The target is molybdenum cofactor guanylyltransferase from Pseudoalteromonas.

Target sequence: MAVTGLVLAGGKSSRMKANKADLLFGEQTLQQRSVDLLRSAGLSEVLISRNENHENTDYLVDIYPNKGPLGGIYSALKQTPNDLFVVAIDMPLLNRDLVIRLLNFYDQQKVFNKKMYVAHFSHSPLPIYIENNPVTQGYLHATLTTNDSNCSIKQFIKSCQGASLEHPQVNAFSNINTPVQYNELCKAHSIK

Starting minibinder sequence: MVKLEGVLDFFKDYAEDEEEKKQVEDMEKDFDERGGKDDDKVQDYFDDKFYDFVEYLEERRKR

In silico complex, binder last:
């Protein structure tokens, strides 16, 4: 079954002076690192959600701009028939084995609950597997178009009867949201 | 919780022919007859209806 990767590279980085997606972690930008991660796990098609543009057509067209990660996810569900595996650029330590574990977990859980449409790790809403069908598109549409809805990925997961995978180590999900966090992760992993 | 009315509105646009649209209309009527409420019991009931609708569409559109 074909699965399309989605890299969430958008969002305002007011606490970071530069676009976070273009920060280097080792020899790659955070964005390219995420793309390569998903390709290493066997996902040949990878889409990038990034709000900066533009006349540049390399990025996903955002149907609901400024709606956070759910806007990018909805736009991807409309542009491919495939299920999605979604990552954010701010977790540079995420690895191939975790991507594969979550893919396998989704397949296993789907056997027991046909109405479960998403899967993620228990302590983090991302990375996430999302089945692409009219129900997930409908839930996102309803969430994105109502004035009194909270546009959070956690609430989307709940609506989709999301399955959560218990995982061994939280270190792989360390975030970069500030320059201090970026510097700490670079030092901890011997990255100049 | 998701707003079920918003999901049904999406299904109206997603439906392509009159039979598919009738299926959505029947679900809307069912939702209205239940008072148009989004409580947990109504959500559970419509999770089943939505699954059935997806299976119906997949079967119908294989051709």
């Amino acid at each position: 079954m074909a699965v399309t990767g989605l890299v969430l590279a958008g969002g305002k980085s007011s606490r970071m002076k530069a676009n976070k997606a273009d920060l280097l972690f080792g020899e790659q930008t955070l964005q390219q690192r995420s793309v390569d991660l998903l390709r290493s796990a066997g996902l040949s098609e990878v889409l990038i959600s990034r709000n900066e543009n533009h006349e540049n057509t390399d990025y996903l067209v955002d149907i609901y701009p400024n709606k956070g990660p759910l806007g990018g996810i909805y736009s991807a569900l409309k542009q491919t028939p495939n299920d999605l595996f979604v990552v954010a650029i701010d977790m540079p330590l995420l690895n191939r084995d975790l991507v594969i574990r979550l893919l396998n977990f989704y397949d296993q859980q789907k056997v027991f609950n046909k109405k479960m449409y998403v899967a993620h790790f228990s302590h983090s809403p991302l990375p996430i597997y999302i089945e692409n069908n009219p129900v997930t598109q409908g839930y996102l549409h309803a969430t994105l178009t109502t004035n009194d809805s909270n546009c959070s990925i956690k609430q989307f997961i709940k609506s989709c009867q999301g399955a959560s995978l218990e995982h061994p180590q939280v270190n792989a999900f360390s975030n970069i949201n500030t320059p201090v966090q970026y510097n700490e992760l670079c030092k901890a992993h011997s990255i100049k | 919780m998701v707003k079920l009315e918003g999901v049904l509105d999406f299904f109206k646009d997603y439906a392509e022919d009159e039979e598919e649209k009738k299926q959505v209309e029947d679900m809307e009527k069912d939702f209205d007859e239940r008072g148009g409420k989004d409580d947990d019991k109504v959500q559970d009931y419509f999770d089943d209806k939505f699954y059935d609708f997806v299976e119906y569409l997949e079967e119908r559109r294989k051709r």

All structures and mutation effects here are computed predictions, not measurements.

The first mutant carries G6I in the binder's helix 1, where the glycine only grazes target H141 and A142. G6I is likely a large setback, so the starting design remains the incumbent, the best design so far. The mutant cannot be placed reliably on the target, leaving no contacts to explain the loss.

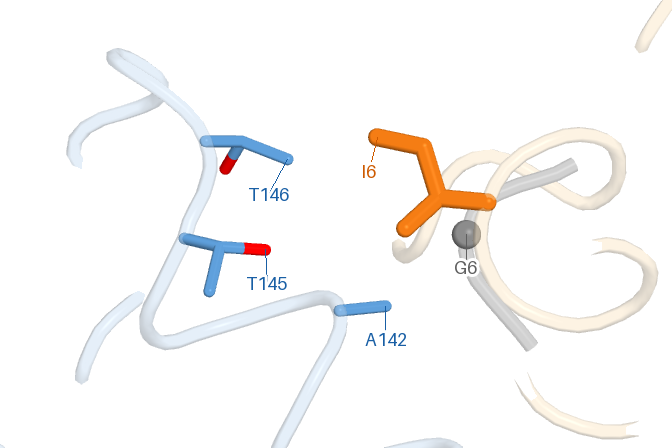
Binder G6I near target A142, T145 and T146, with the old side chain gray, the new one orange and target residues blue. Throughout, dashed lines are the polar contacts of just the one model drawn; the discussion ignores those that don't recur across predictions.

Next come V2F, F10V and Y14W together. Binder V2, in a loop, rests against target Y139; in helix 1, F10 covers target P134, Q137, G138 and H141, and Y14 meets P134. Predicted target engagement falls below the incumbent's. W14 adds contact with target N133 and a hydrogen bond to Q137, but F2 finds no steady partner and V10 misses P134. Binder F50 and V54 also lose target Y139 and V135, respectively. The lost packing plausibly outweighs the gains.

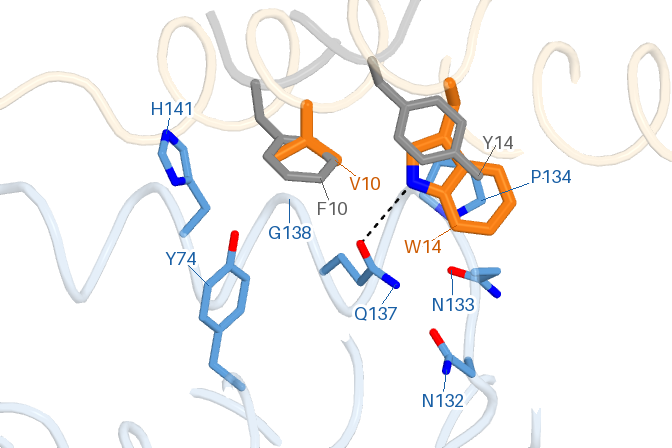
Binder F10V and Y14W with target N133, P134, Q137, G138 and H141.

F10M alone replaces the binder ring lying across target P134, Q137, G138 and H141. Set against the incumbent, this mutant is predicted to bind far more weakly. No dependable binding arrangement emerges; perhaps flexible methionine substitutes poorly for a flat ring over the surface that target G138 leaves open.

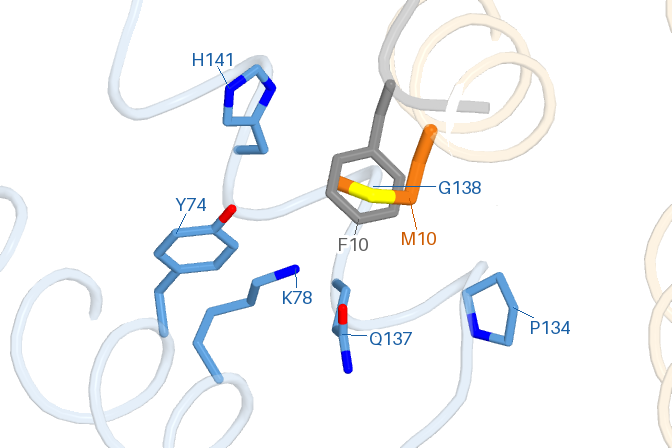
Binder F10M with target P134, Q137, G138 and H141.

In the binder's helix 3, Y51W enlarges a ring that leans on target K114 and K115. Predicted binding strength shrinks. Tryptophan keeps both neighbors, reaches target Y117 and hydrogen-bonds to the backbone of K114. These contacts do not explain the decline, a reminder that a busier interface need not be a better one.

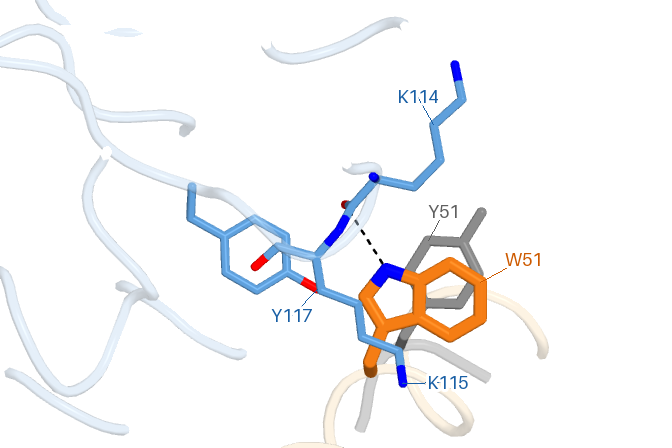
Binder Y51W with target K114, K115 and Y117.

G6I and F10M now come together, replacing the glycine near target A142 and the ring over target P134 and its helical neighbors. The pair is likely a setback, though a smaller one than either mutation alone. Binder I6 touches target A142, while M10 keeps Q137, G138 and H141 but loses P134. Binder Y14 gains target Q137, and V54 loses V135. Isoleucine can evidently fit, and the two effects do not simply add.

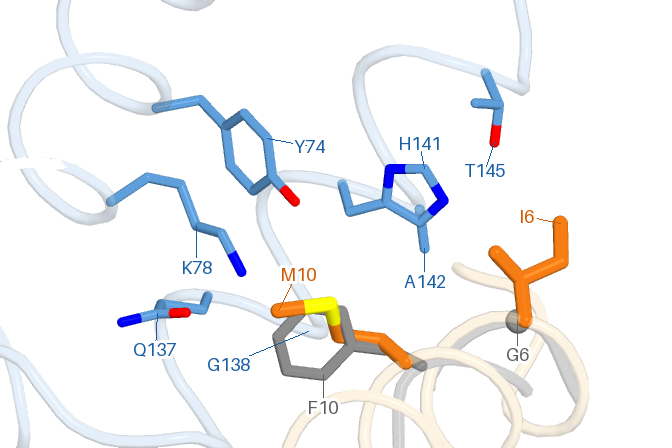
Binder G6I and F10M with target Q137, G138, H141 and A142.

F11M, F50V and Y51F alter three binder aromatics: F11 contacts target P134 and V135, F50 contacts V135 and Y139, and Y51 contacts K114 and K115. Their modelled effect is sharply reduced engagement. The complex is too uncertain to read. Removing both rings beside target V135 may be costly, but no single mutation can be blamed.

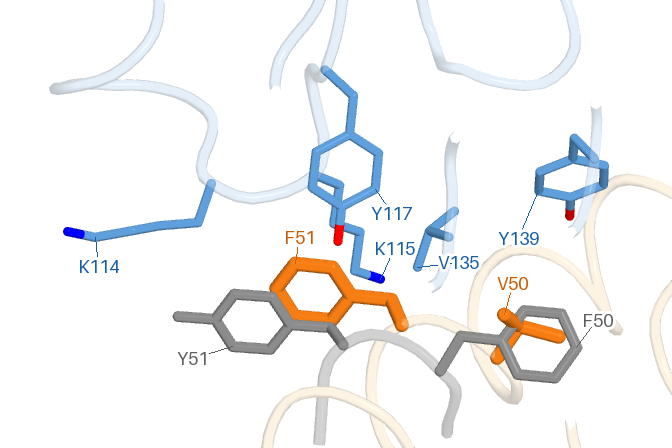
Binder F50V and Y51F with target K114, K115, Y117, V135 and Y139.

Another mutant combines F11L, Y51H and V54D. Binder F11 and V54 both sit against target P134 and V135, and Y51 lies along target K114 and K115. Compared with the incumbent, this is a stronger predicted binder, and all three mutations are carried forward. H51 keeps both lysine contacts and adds a hydrogen bond to target Y117, while L11 retains P134. D54 meets target N133 and P134, though it brings a negative charge close to target E131. The compact, polar histidine may suit its site, but this mutant cannot apportion the credit.

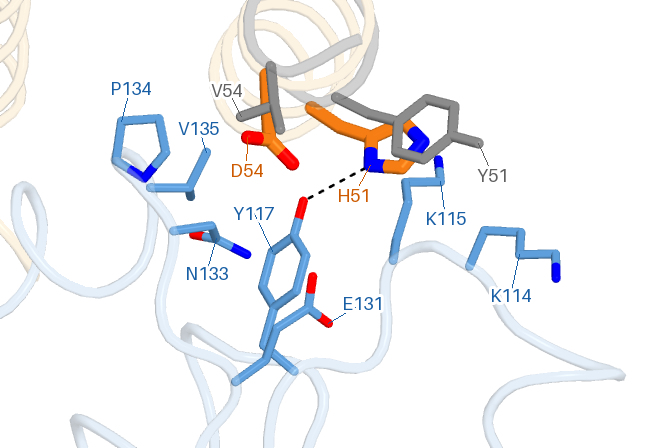
Binder Y51H and V54D with target K114, K115, Y117, E131, N133 and P134.

On the new incumbent, M1I changes a loop residue that brushes target N150 and Q155, and H51Y replaces the histidine bonded to target Y117. Expected binding strength drops steeply. No trustworthy placement results. Losing the histidine's hydrogen bond is a reasonable suspect, although M1I could also contribute.

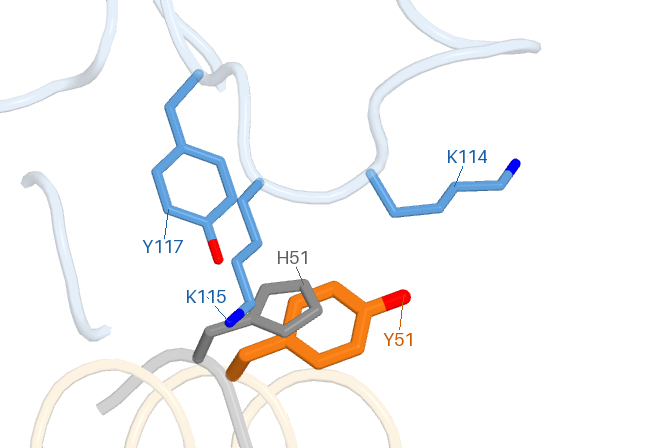
Binder H51Y with target K114, K115 and Y117.

G6A adds just a methyl group where the binder's glycine skims target H141 and A142. It is likely a major setback. The binder's position becomes uncertain, so contacts offer no explanation, and alanine's usual advantage over glycine in a helix is apparently not enough here.

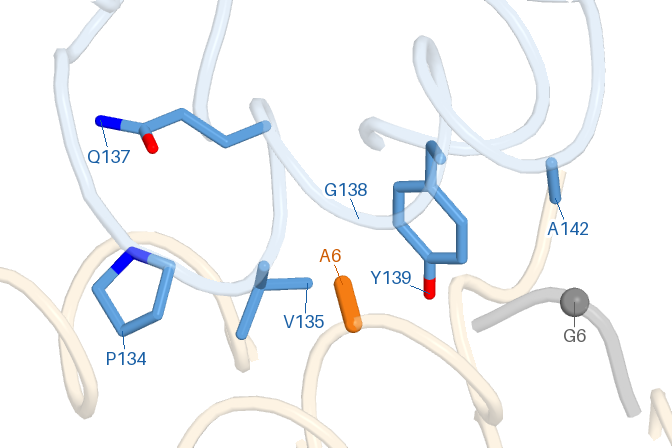
Binder G6A, overlaid on the incumbent's pose, with target G138, Y139 and A142.

F10Q comes paired with H51Y. In the incumbent, F10 touches target Y74, P134, Q137, G138 and H141, while H51 engages target K114, K115 and Y117. Computed engagement is greatly reduced, with no convincing docked structure. Polar glutamine may replace the ring's packing poorly, but H51Y appeared in an earlier steep loss too, so the causes remain entangled.

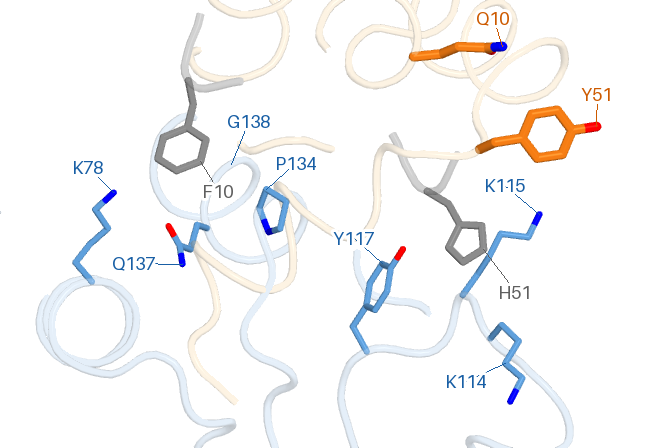
Binder F10Q and H51Y, overlaid on the incumbent's pose, with target K114, K115, Y117, P134, Q137 and G138.

H51Q changes only the binder histidine that lies against target K114 and K115 and hydrogen-bonds to Y117. Beside the incumbent, this mutant is a much weaker predicted binder. Glutamine still touches target K115 and Y117 but loses K114 and the hydrogen bond. Polarity alone seems insufficient: the rigid imidazole ring probably supplies packing and a well-aimed nitrogen together.

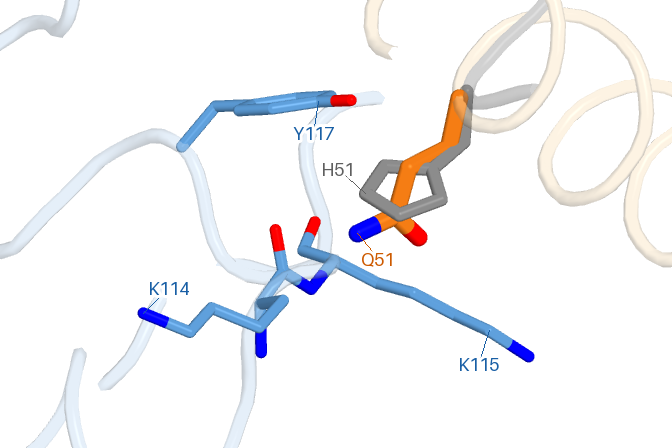
Binder H51Q with target K114, K115 and Y117.

M1T, G6T and D47Y arrive together. Binder M1 lightly contacts target N150 and Q155, G6 lightly contacts H141 and A142, and D47, in helix 3, hydrogen-bonds to target Y139. The combination is likely a severe setback. Without a reliable model of the complex, we cannot separate a branched residue in helix 1 from a bulky ring in helix 3 or the altered terminus.

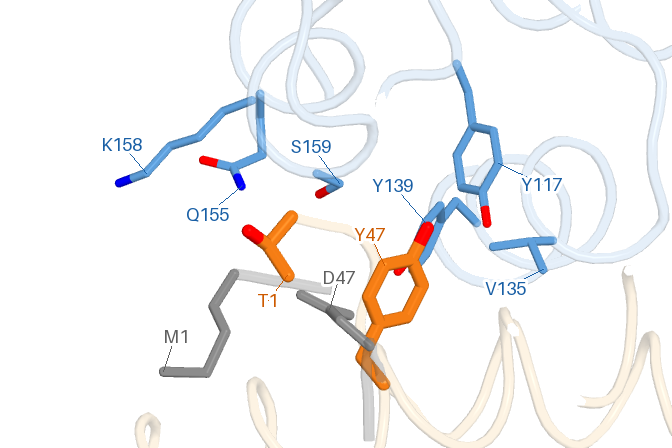
Binder M1T and D47Y, overlaid on the incumbent's pose, with target Y117, Y139, Q155, K158 and S159.

K3N is combined with G6A. The binder's loop residue K3 has only glancing contact with target A142 and T146, as G6 does with H141 and A142. Predicted binding strength grows, and this mutant becomes the incumbent. N3 settles against target T146, and A6 against A142. Since G6A alone fared badly on the same background, K3N makes the difference, perhaps because a shorter, neutral side chain lets this end of the helix seat closely. Whether K3N helps without A6 is untested.

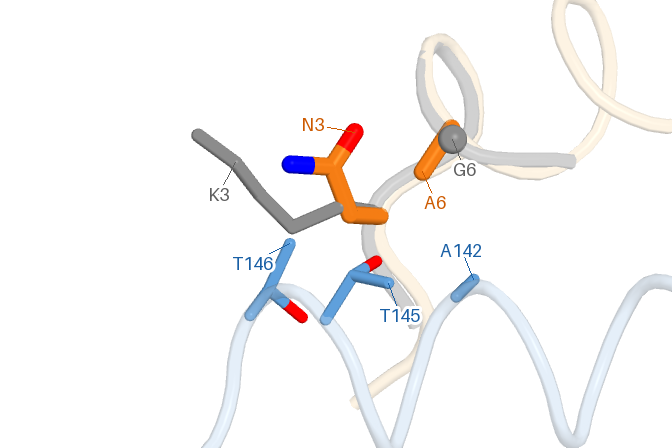
Binder K3N and G6A with target A142, T145 and T146.

L11F and D48L replace the binder leucine touching target P134 and the helix 3 aspartate that forms a salt bridge with target K115. The predicted effect is a large reduction in engagement. The binder adopts a different pose, with F11 against target P179 and L48 lacking a stable partner. The salt bridge may help fix the binder's orientation, though the larger residue at position 11 could also drive the shift.

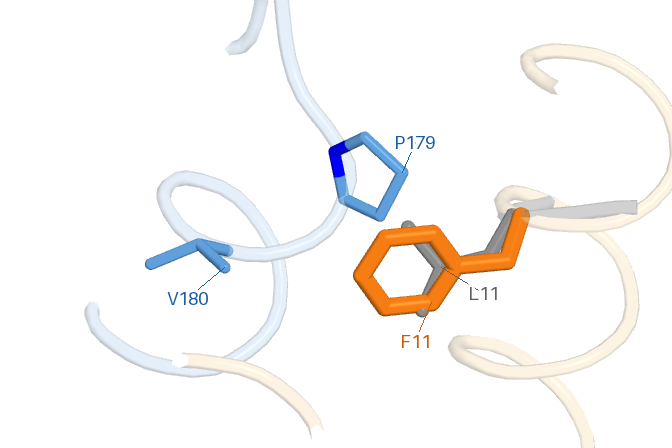
Binder L11F with target P179 and V180, the old binder overlaid on the new pose.

L11M and Y14W change two helix 1 residues that both contact target P134. Relative to the incumbent, the mutant is expected to bind far more weakly. It has no well-defined position on the target. Packing around the proline may be sensitive to shape, although neither mutation is tested alone.

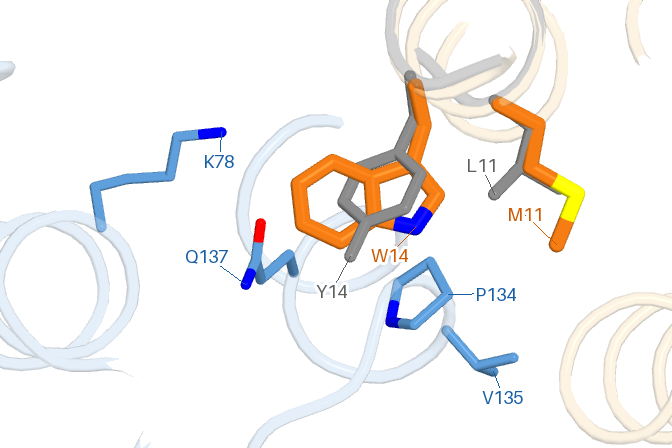
Binder L11M and Y14W, overlaid on the incumbent's pose, with target K78, P134, V135 and Q137.

D47H replaces the binder aspartate that hydrogen-bonds to target Y139. Modelled binding strength grows greatly, making this the new incumbent. Histidine keeps a hydrogen bond to target Y139, adds others to the backbones of K115 and S159, and nestles among Y117, Y139, C160 and Q161. Elsewhere, binder D40 gains a salt bridge with target K158. The ring probably fills space that aspartate leaves empty, and it can donate hydrogen bonds, which a carboxylate cannot.

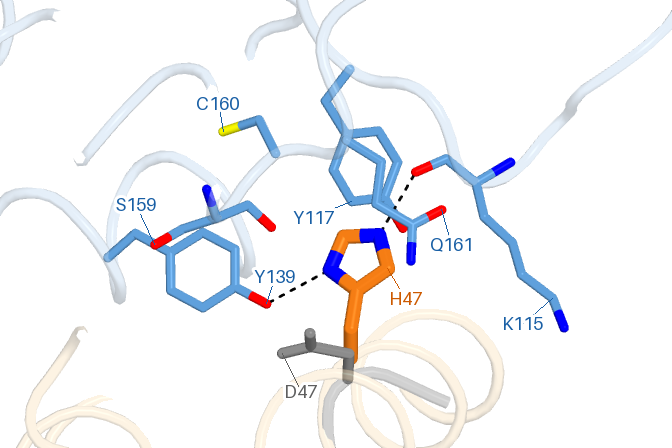
Binder D47H with target K115, Y117, Y139, S159, C160 and Q161.

That mutant is the best design overall. It carries K3N, G6A, F11L, D47H, Y51H and V54D, has a confidently modelled interface, and is predicted to bind far better than the start.

Final sequence: MVNLEAVLDFLKDYAEDEEEKKQVEDMEKDFDERGGKDDDKVQDYFHDKFHDFDEYLEERRKR

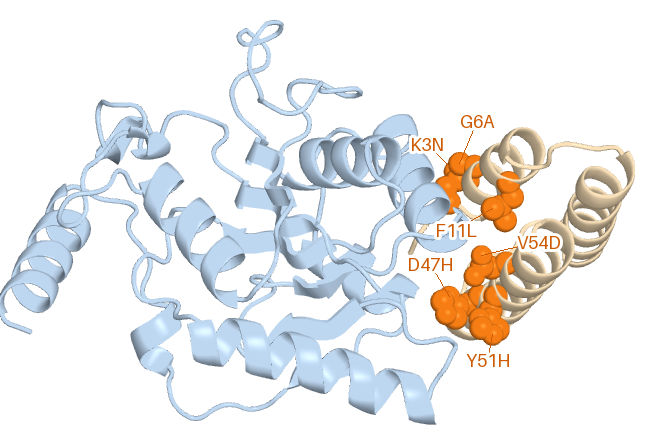
The final complex, with the target pale blue, the binder pale orange and side chains that differ from the start as orange spheres.

Against this target, the predictions favor mostly nonpolar packing along the target helix from P134 to A142. Binder V2, V7 and F50 gather around target Y139, L11 and Y14 meet P134, and the ring of F10 spans P134 to H141. At the edge, small A6 against target A142 is favored when accompanied by neutral N3 against T146.

Near target K115 and Y117, they favor compact rings that both pack and hydrogen-bond: histidine at binder position 47, the clearest single gain, and at 51. Acidic binder residues D40 and D48 pair with target K158 and K115. Binder D54 and E58 sit near the like charge of target E131, so they may be merely tolerated.

The predictions disfavor methionine at binder position 10, glutamine or tryptophan at 51, and enlarging position 6 while K3 remains. Replacing V2, Y14, D48 or F50 also looks risky, though that evidence comes only from combined mutations.